# Editing a minibinder against an HK97 family prohead protease

The starting design was a 74-residue minibinder modelled against an HK97 family phage prohead protease from Pseudoruminococcus massiliensis. All structures and outcomes here were computed, not measured, and could be mistaken.

Target sequence: MRILQIEIRSSNEAVISGYVNAVERDSRIMPKGKGATAVRSFVERVRAGTFDKAIKRGTPIELRFNHDKIIGDTTSNLELYEDNIGLYARAIISDTEVIEKAQRGELRGWSFGFISEGESWDKEGELDRRTLEDIDLKEVSILD

Starting binder: DDDEDDIEVAIGVSRDLEEGTAQGHLIVIKKLPDGKKKDTHATLFFDDADDETVEEALDIAEEKAEAQVERFLR

Here is the predicted structure of the unmutated complex.
Amino acid sequence: MRILQIEIRSSNEAVISGYVNAVERDSRIMPKGKGATAVRSFVERVRAGTFDKAIKRGTPIELRFNHDKIIGDTTSNLELYEDNIGLYARAIISDTEVIEKAQRGELRGWSFGFISEGESWDKEGELDRRTLEDIDLKEVSILD
Amino acid sequence: DDDEDDIEVAIGVSRDLEEGTAQGHLIVIKKLPDGKKKDTHATLFFDDADDETVEEALDIAEEKAEAQVERFLR
């Protein structure tokens, strides 16, 4: 399953779309090996409706490249909605760096940045489970 | 430093053996003074599920998590 769908329209326009994150689906984090950064095994899910509620707050949600370069928002070139799969994004991109990376097959995924304002914790077997229930969604990023 | 103590990082990989793909995951969480949390959750997609690809996914997820920690500290 691919999470990025890319339509190159010209050197100055591409459409990039896909599901940023699922709802009601456990994302199992099972690290392999050791590193210098702290690593914690847990399961995370987003409660159905959480993204829709965040979008309906009505404040603009930014579109960024690598959480850094702002390349749009929901008032201009970014469409966001939640359906039964999860958070869907469709972006019309004019940024030449992002389009060039898309043409070279260098885009890898999606990310979202938010303030967590409501979450619950329980267990899935041995793993802690974090369920996001209320978020202030600040930005959605395309990642290389 | 005290600001770094407020940041948690989680990194993981999942495989879809039926489709032959892998995903890298990272979550970076910064605890805010009011008790709320500033979060980033990323999913990276890889077209293979072999051990070499999983190692690459973890390495890239770690690199991106470190970059996100730096962004949270700015």

The binder laid its third strand alongside the target, with K37, D39, H41, T43 and F45 making backbone hydrogen bonds to target S116, F114, F112, W110 and R108, respectively. Binder A10 and I27 rested on target F42, while the second helix reached target H67, D68 and D144. Each mutant was compared with the reference, the best design up to that point.

## 1. I27R/K37M/K38I

This mutant was far inferior by the score. In strand 2, R27 formed a salt bridge with target E44, but left target F42 and approached the like-charged target R130. In strand 3, M37 lost the lysine's salt bridge to target E119 and backbone bond to target S116, and I38 no longer packed on target I115. Loosening this strand may have mattered, though no edit was isolated.

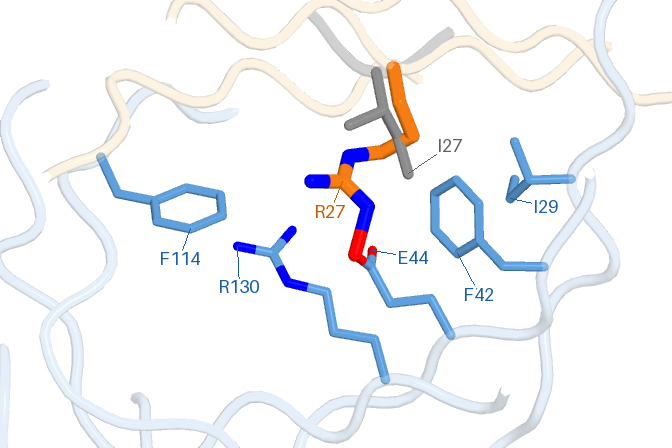
I27R near target I29, F42, E44 and R130, with the old side chain gray, the new one orange and target residues blue. In every panel, a dashed line is a polar contact in that particular model; the description keeps to bonds found in a majority of the models.

## 2. H41L

H41L was inferior by the score. In mid-strand 3, histidine had hydrogen-bonded to target E44, S111 and F112. The binder adopted another pose, with L41 against target R25. Leucine's side chain cannot hydrogen-bond, which suggested that this site needed a polar group.

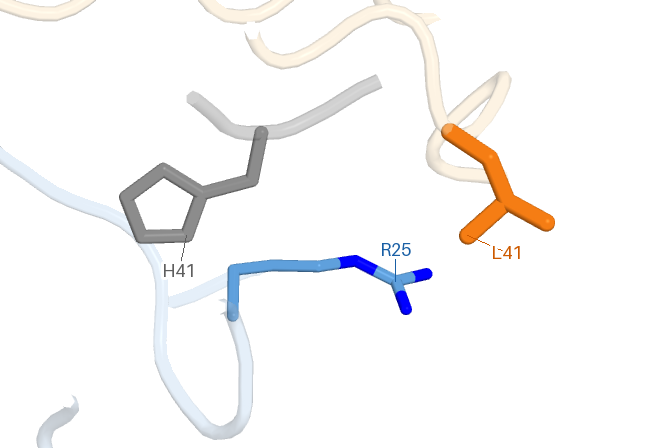
H41L beside target R25, with the reference overlaid on the mutant.

## 3. K37M/E55F/Q68K

By the score, this combination was far inferior. The binder docked differently, with M37 on target I85, having given up target S116 and E119. In helix 2, position 55 went from no steady contact to grazing the target, and position 68 left target H67. Any of the three edits could have prompted the move.

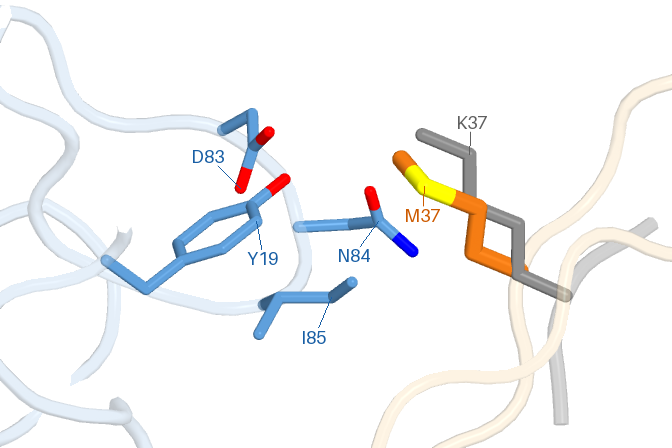
K37M near target Y19, D83, N84 and I85, with the reference overlaid.

## 4. D39Q

D39Q was superior by the score and became the reference. The strand 3 aspartate had formed a salt bridge with target R130, but sat near the negative target E119. Glutamine kept the backbone bond and packing with target F114 and hydrogen-bonded to both target E44 and R130. A neutral amide, able to donate and accept, probably suited these mixed charges. The gain came despite binder H41 losing its bond to target E44, and binder A42 and Q68 losing packing.

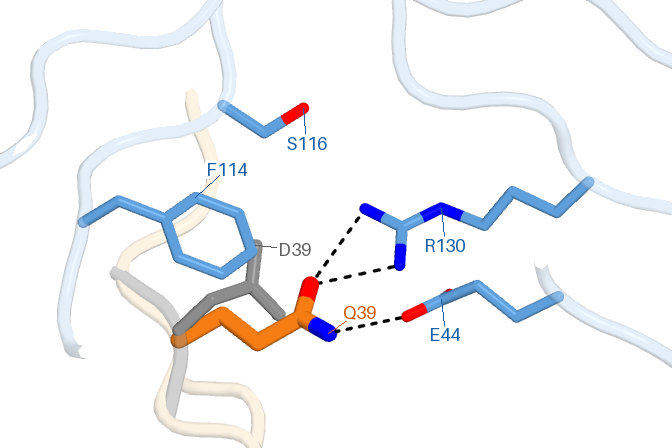
D39Q among target E44, F114, S116 and R130.

## 5. K36I

The score placed K36I as far inferior. This strand 3 lysine had lain on target I115 and E117, forming a salt bridge with the latter. The pose changed, leaving isoleucine without a steady partner. Lysine's long stem and charged tip apparently supplied something that hydrophobicity alone could not.

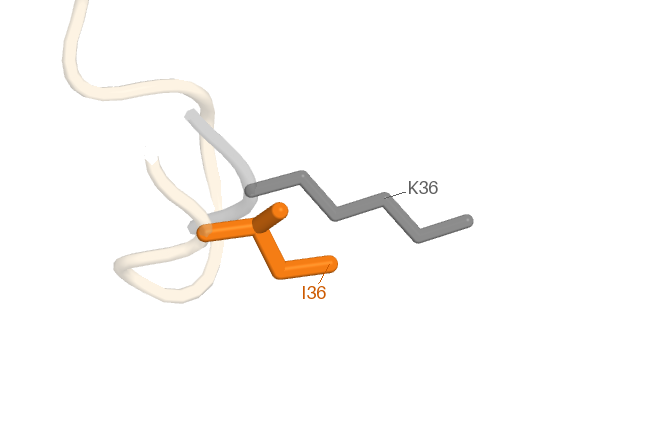
K36I with the reference overlaid and no target residue near enough to draw.

## 6. V9D

This mutant was inferior by the score. Valine in strand 1 had no steady target contact, and aspartate only brushed target K34. The pose shifted and gained packing elsewhere, so the contacts did not explain the decline. Aspartate's poor fit to strands may have contributed.

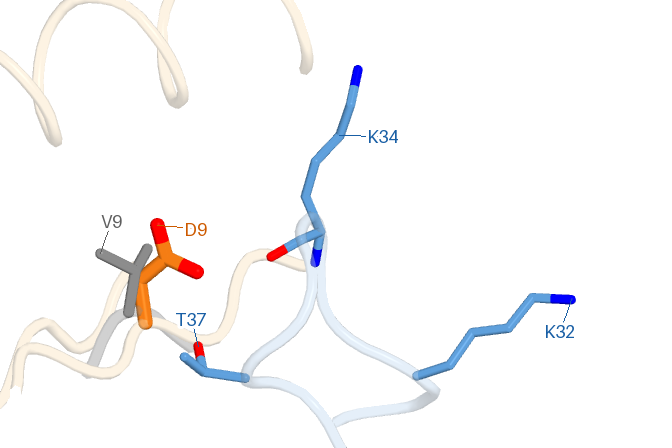
V9D near target K32, K34 and T37.

## 7. Q68L

Q68L proved far inferior by the score. The helix 2 glutamine had only grazed target H67, yet with leucine the binder took a different pose, where position 68 had no steady contact. So faint an original contact did not account for a loss this large.

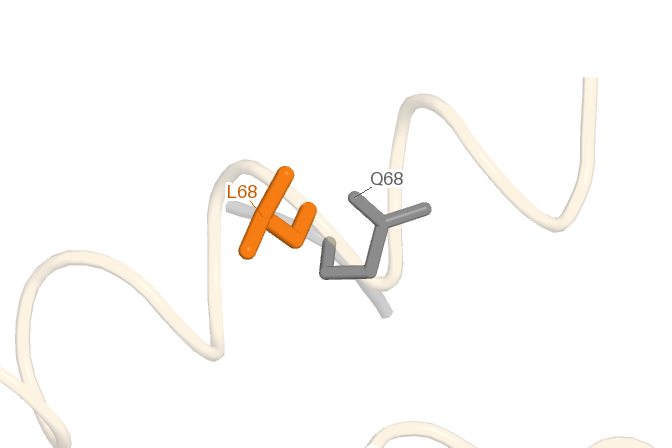
Q68L with the reference overlaid and no target residue within drawing range.

## 8. H25P/F45L/Q68Y

Together these edits were far inferior by the score, and no reliable pose emerged. Previously, binder F45 had packed on target I3 and paired with target R108, while binder H25 and Q68 had skimmed target S27 and H67. Proline lacks a backbone NH and could have disrupted strand 2, but position 68 had already proved sensitive too.

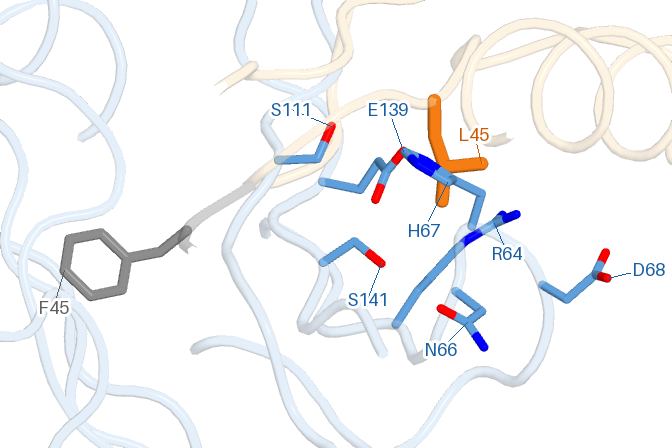
F45L laid onto the reference pose, near target N66, H67, D68 and S111.

## 9. K38D

By the score, K38D was inferior. Lysine had lightly touched target F114 and I115, whereas aspartate packed on that isoleucine, and binder H41 and A42 regained contacts. These gains left the result unexplained, although aspartate may again have been a poor strand residue.

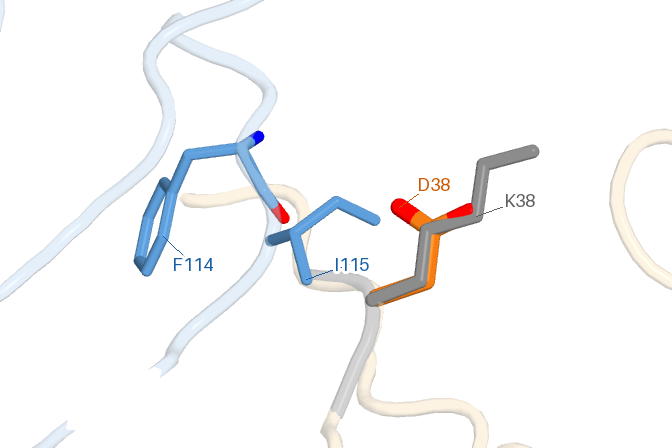
K38D beside target F114 and I115.

## 10. I11V/I27R/H41N

This mutant was superior by the score, and all three edits joined Q39 in the new reference. In strand 1, I11 had hardly reached target I29, but V11 made a backbone bond to target M30 and packed on target K32. Where I27 had simply rested on target E44, R27 added a salt bridge and packed on target F42. N41 kept histidine's bonds to target S111 and F112 and added one to target E44. Binder E62 also gained a salt bridge to target K32.

Target E44 now had binder R27, Q39 and N41 around it, a plausible polar network, though no single edit could be credited. I27R had also appeared in mutant 1, so a failed combination need not condemn each member.

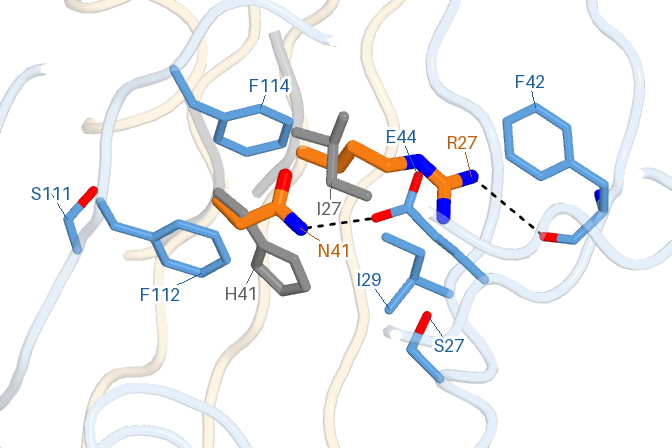
H41N and I27R near target F42, E44, S111 and F112.

## 11. V11M/A42S/I60V

These edits were inferior by the score. M11 lost valine's backbone bond to target M30 and its packing on target K32. S42 hydrogen-bonded to target S111, where alanine had packed, and V60 in helix 2 lost a faint contact with target R108. Binder R71 also lost its salt bridge to target D68. The new hydrogen bond apparently did not offset the losses.

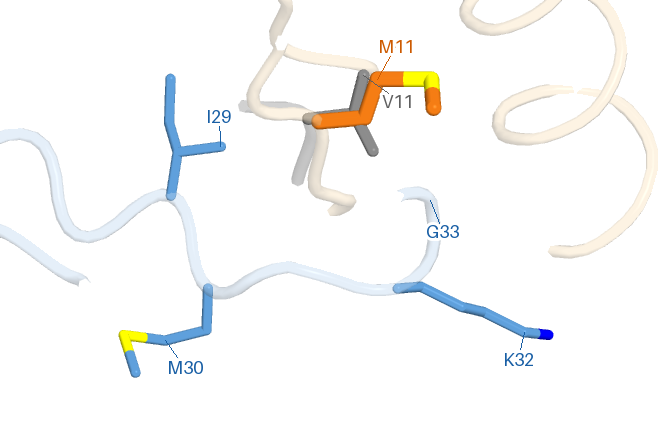
V11M near target I29, M30, K32 and G33.

## 12. F46S

The score rated F46S far inferior. At the end of strand 3, phenylalanine had packed on target R108. Serine hydrogen-bonded to target S41 in a different pose. Removing the ring probably cost a broad surface for the arginine to lie on, and perhaps support for the binder's fold.

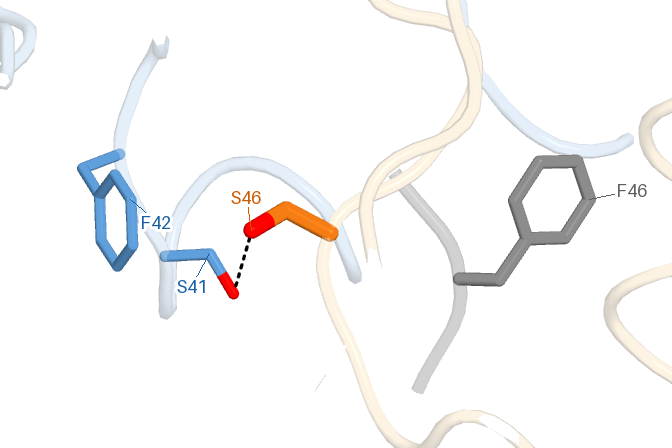
F46S near target S41 and F42, with the reference overlaid.

## 13. Q23L

Q23L was about level with the reference by the score and was not kept. In strand 2, glutamine had packed on target I3, which leucine barely reached, and binder N41 lost its bond to target S111. A more hydrophobic side chain brought no evident benefit.

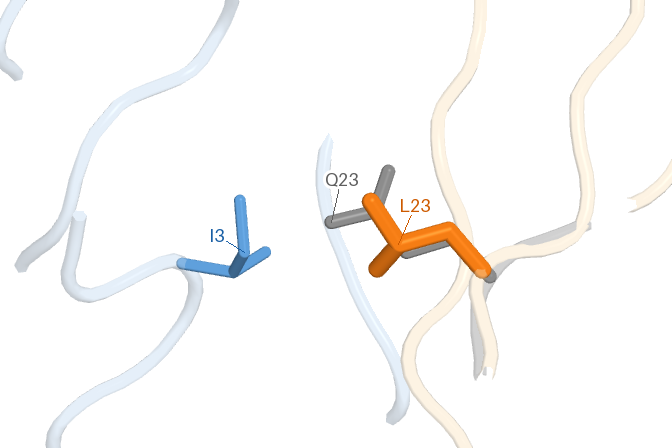
Q23L beside target I3.

## 14. E4Y/E8Y/I60L

This trio was far inferior by the score. Binder E4 in helix 1, E8 in strand 1 and I60 in helix 2 had made only glancing contacts. In the altered pose, Y8 packed on target Y19 and I85, Y4 grazed target M1, and L60 had no steady partner. The added rings may have favored a competing patch.

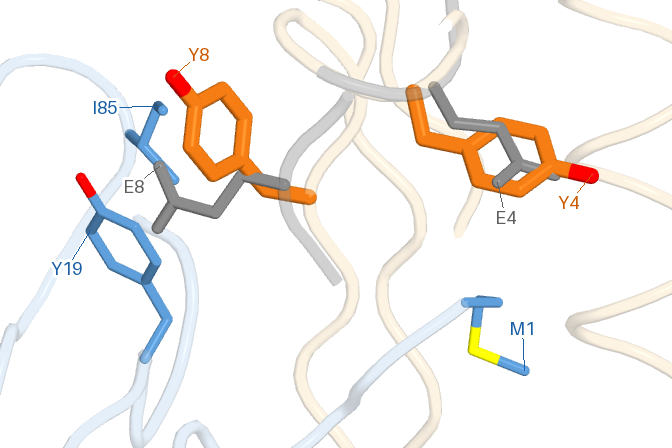
E8Y and E4Y near target M1, Y19 and I85, with the reference overlaid.

## 15. D1S

By the score, D1S was essentially equivalent, and the reference stood. Neither residue at the binder's N-terminus made steady target contact, so this charge seemed dispensable.

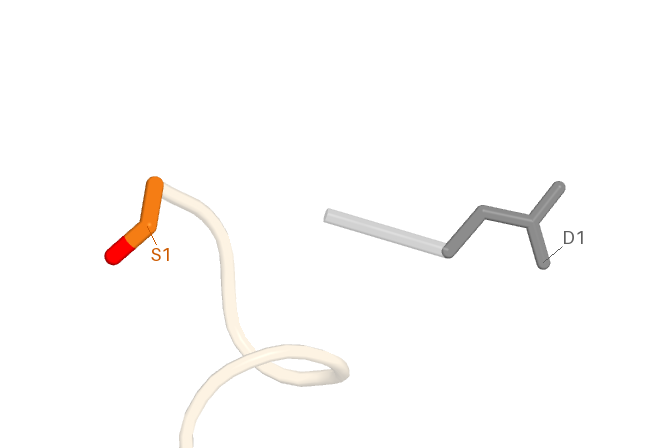
D1S with the reference overlaid and no target residue close enough to show.

## 16. Q23E

Q23E was comparable by the score and was not adopted. Glutamate packed on target I3 as glutamine had. Together with Q23L, this suggested a position tolerant of neutral, hydrophobic or acidic side chains.

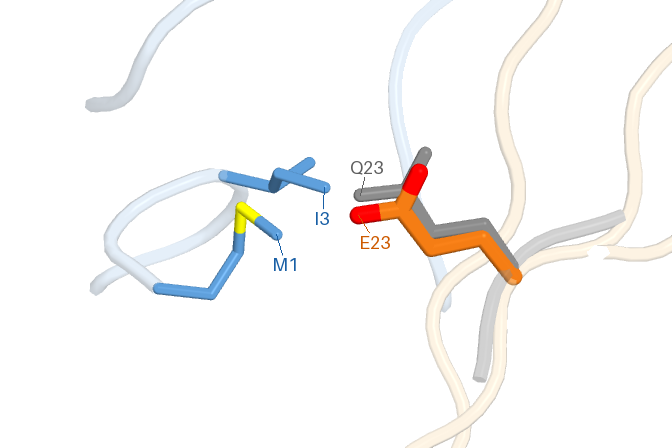
Q23E near target M1 and I3.

## 17. K38H/F45L/E66L

This mutant roughly tied by the score, leaving the reference in place. H38 packed on target I115 like the lysine. L45 lost the ring's contact with target I3 but kept the backbone bond to target R108. Position 66 in helix 2 had no steady contact either way. Although some packing disappeared elsewhere, F45L was tolerated here, making it a less likely culprit in mutant 8.

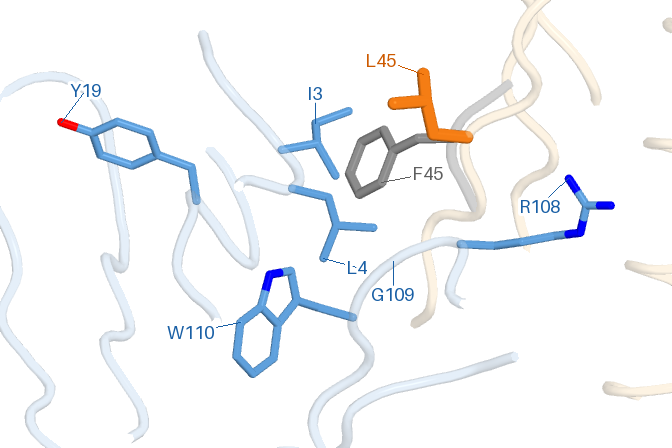
F45L near target I3, R108, G109 and W110.

## 18. A42V

A42V came out inferior by the score. Valine retained alanine's packing on target S111 and also reached target L143. However, binder V11 lost target M30 and K32, and binder H25 lost target I29. Extra bulk in strand 3 may have tilted the binder, trading away contacts on its other strands.

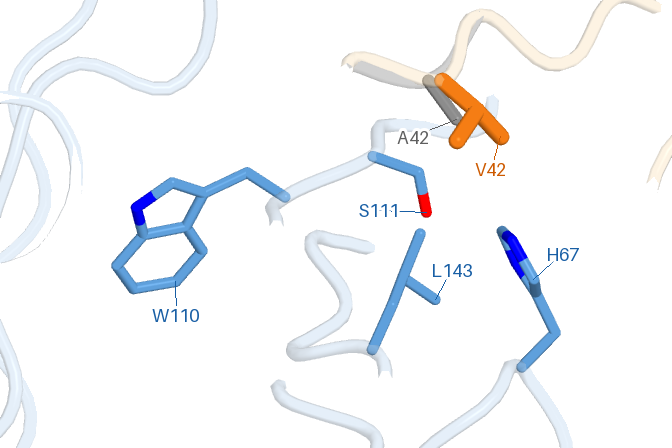
A42V among target H67, W110, S111 and L143.

## 19. D5E/V9G/K64E

By the score, this mutant was far inferior. In the reference, V9 had come to pack on target K32 and bond to its backbone, and glycine lost both contacts as the pose shifted. In helix 2, K64 had made a salt bridge and hydrogen bond with target D144, which E64 lost. Position 5 gave up only a faint contact with target T37. A floppier strand and a reversed charge were both plausible causes.

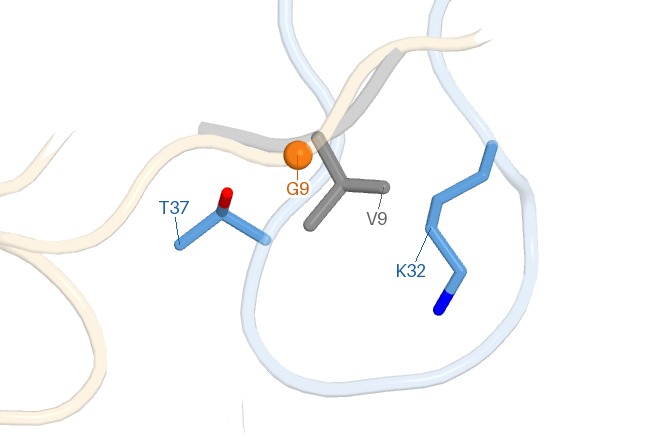
V9G near target K32 and T37.

## The resulting design

The best design was mutant 10, carrying I11V/I27R/D39Q/H41N. It was far superior to the start by the score, with a confidently predicted interface.

Final binder: DDDEDDIEVAVGVSRDLEEGTAQGHLRVIKKLPDGKKKQTNATLFFDDADDETVEEALDIAEEKAEAQVERFLR

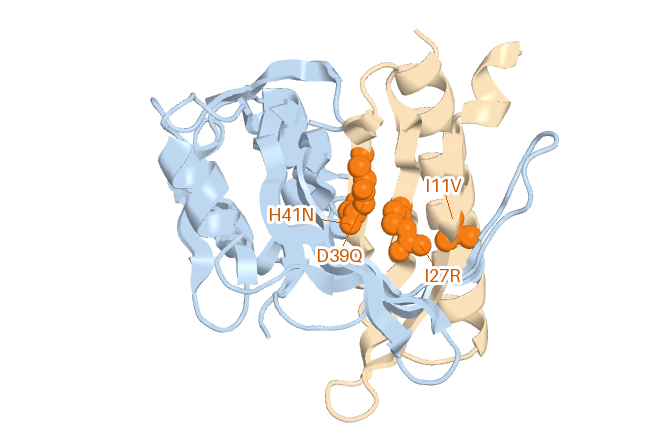
The final complex, with the target pale blue, the binder pale orange and the side chains changed from the start as orange spheres.

## What the predictions favor

The predictions favored backbone pairing along two stretches: binder strand 3 against target R108 to S116, and binder V9 and V11 against target K32 and M30. Around target E44 they favored polar side chains, with a neutral amide at binder 39 that also reached target R130. Asparagine at 41, arginine at 27 and valine at 11 were supported as a group.

Elsewhere, the preferred binder had lysine at 36 facing target E117, a small alanine at 42, phenylalanine at 46 against target R108, and glutamine at 68 near target H67. Binder K37 and K64 complemented target E119 and D144, although neither was edited alone. Binder positions 1 and 23 were tolerant, as were 38, 45 and 66 in one combination.

The changes to avoid were hydrophobic replacements at binder 36, 41 or 68, aspartate at 9 or 38, more bulk at 42, and loss of the ring at 46. An added local contact did not by itself mean better predicted binding, and the favored edits kept the strand pairing while matching the target's polar groups.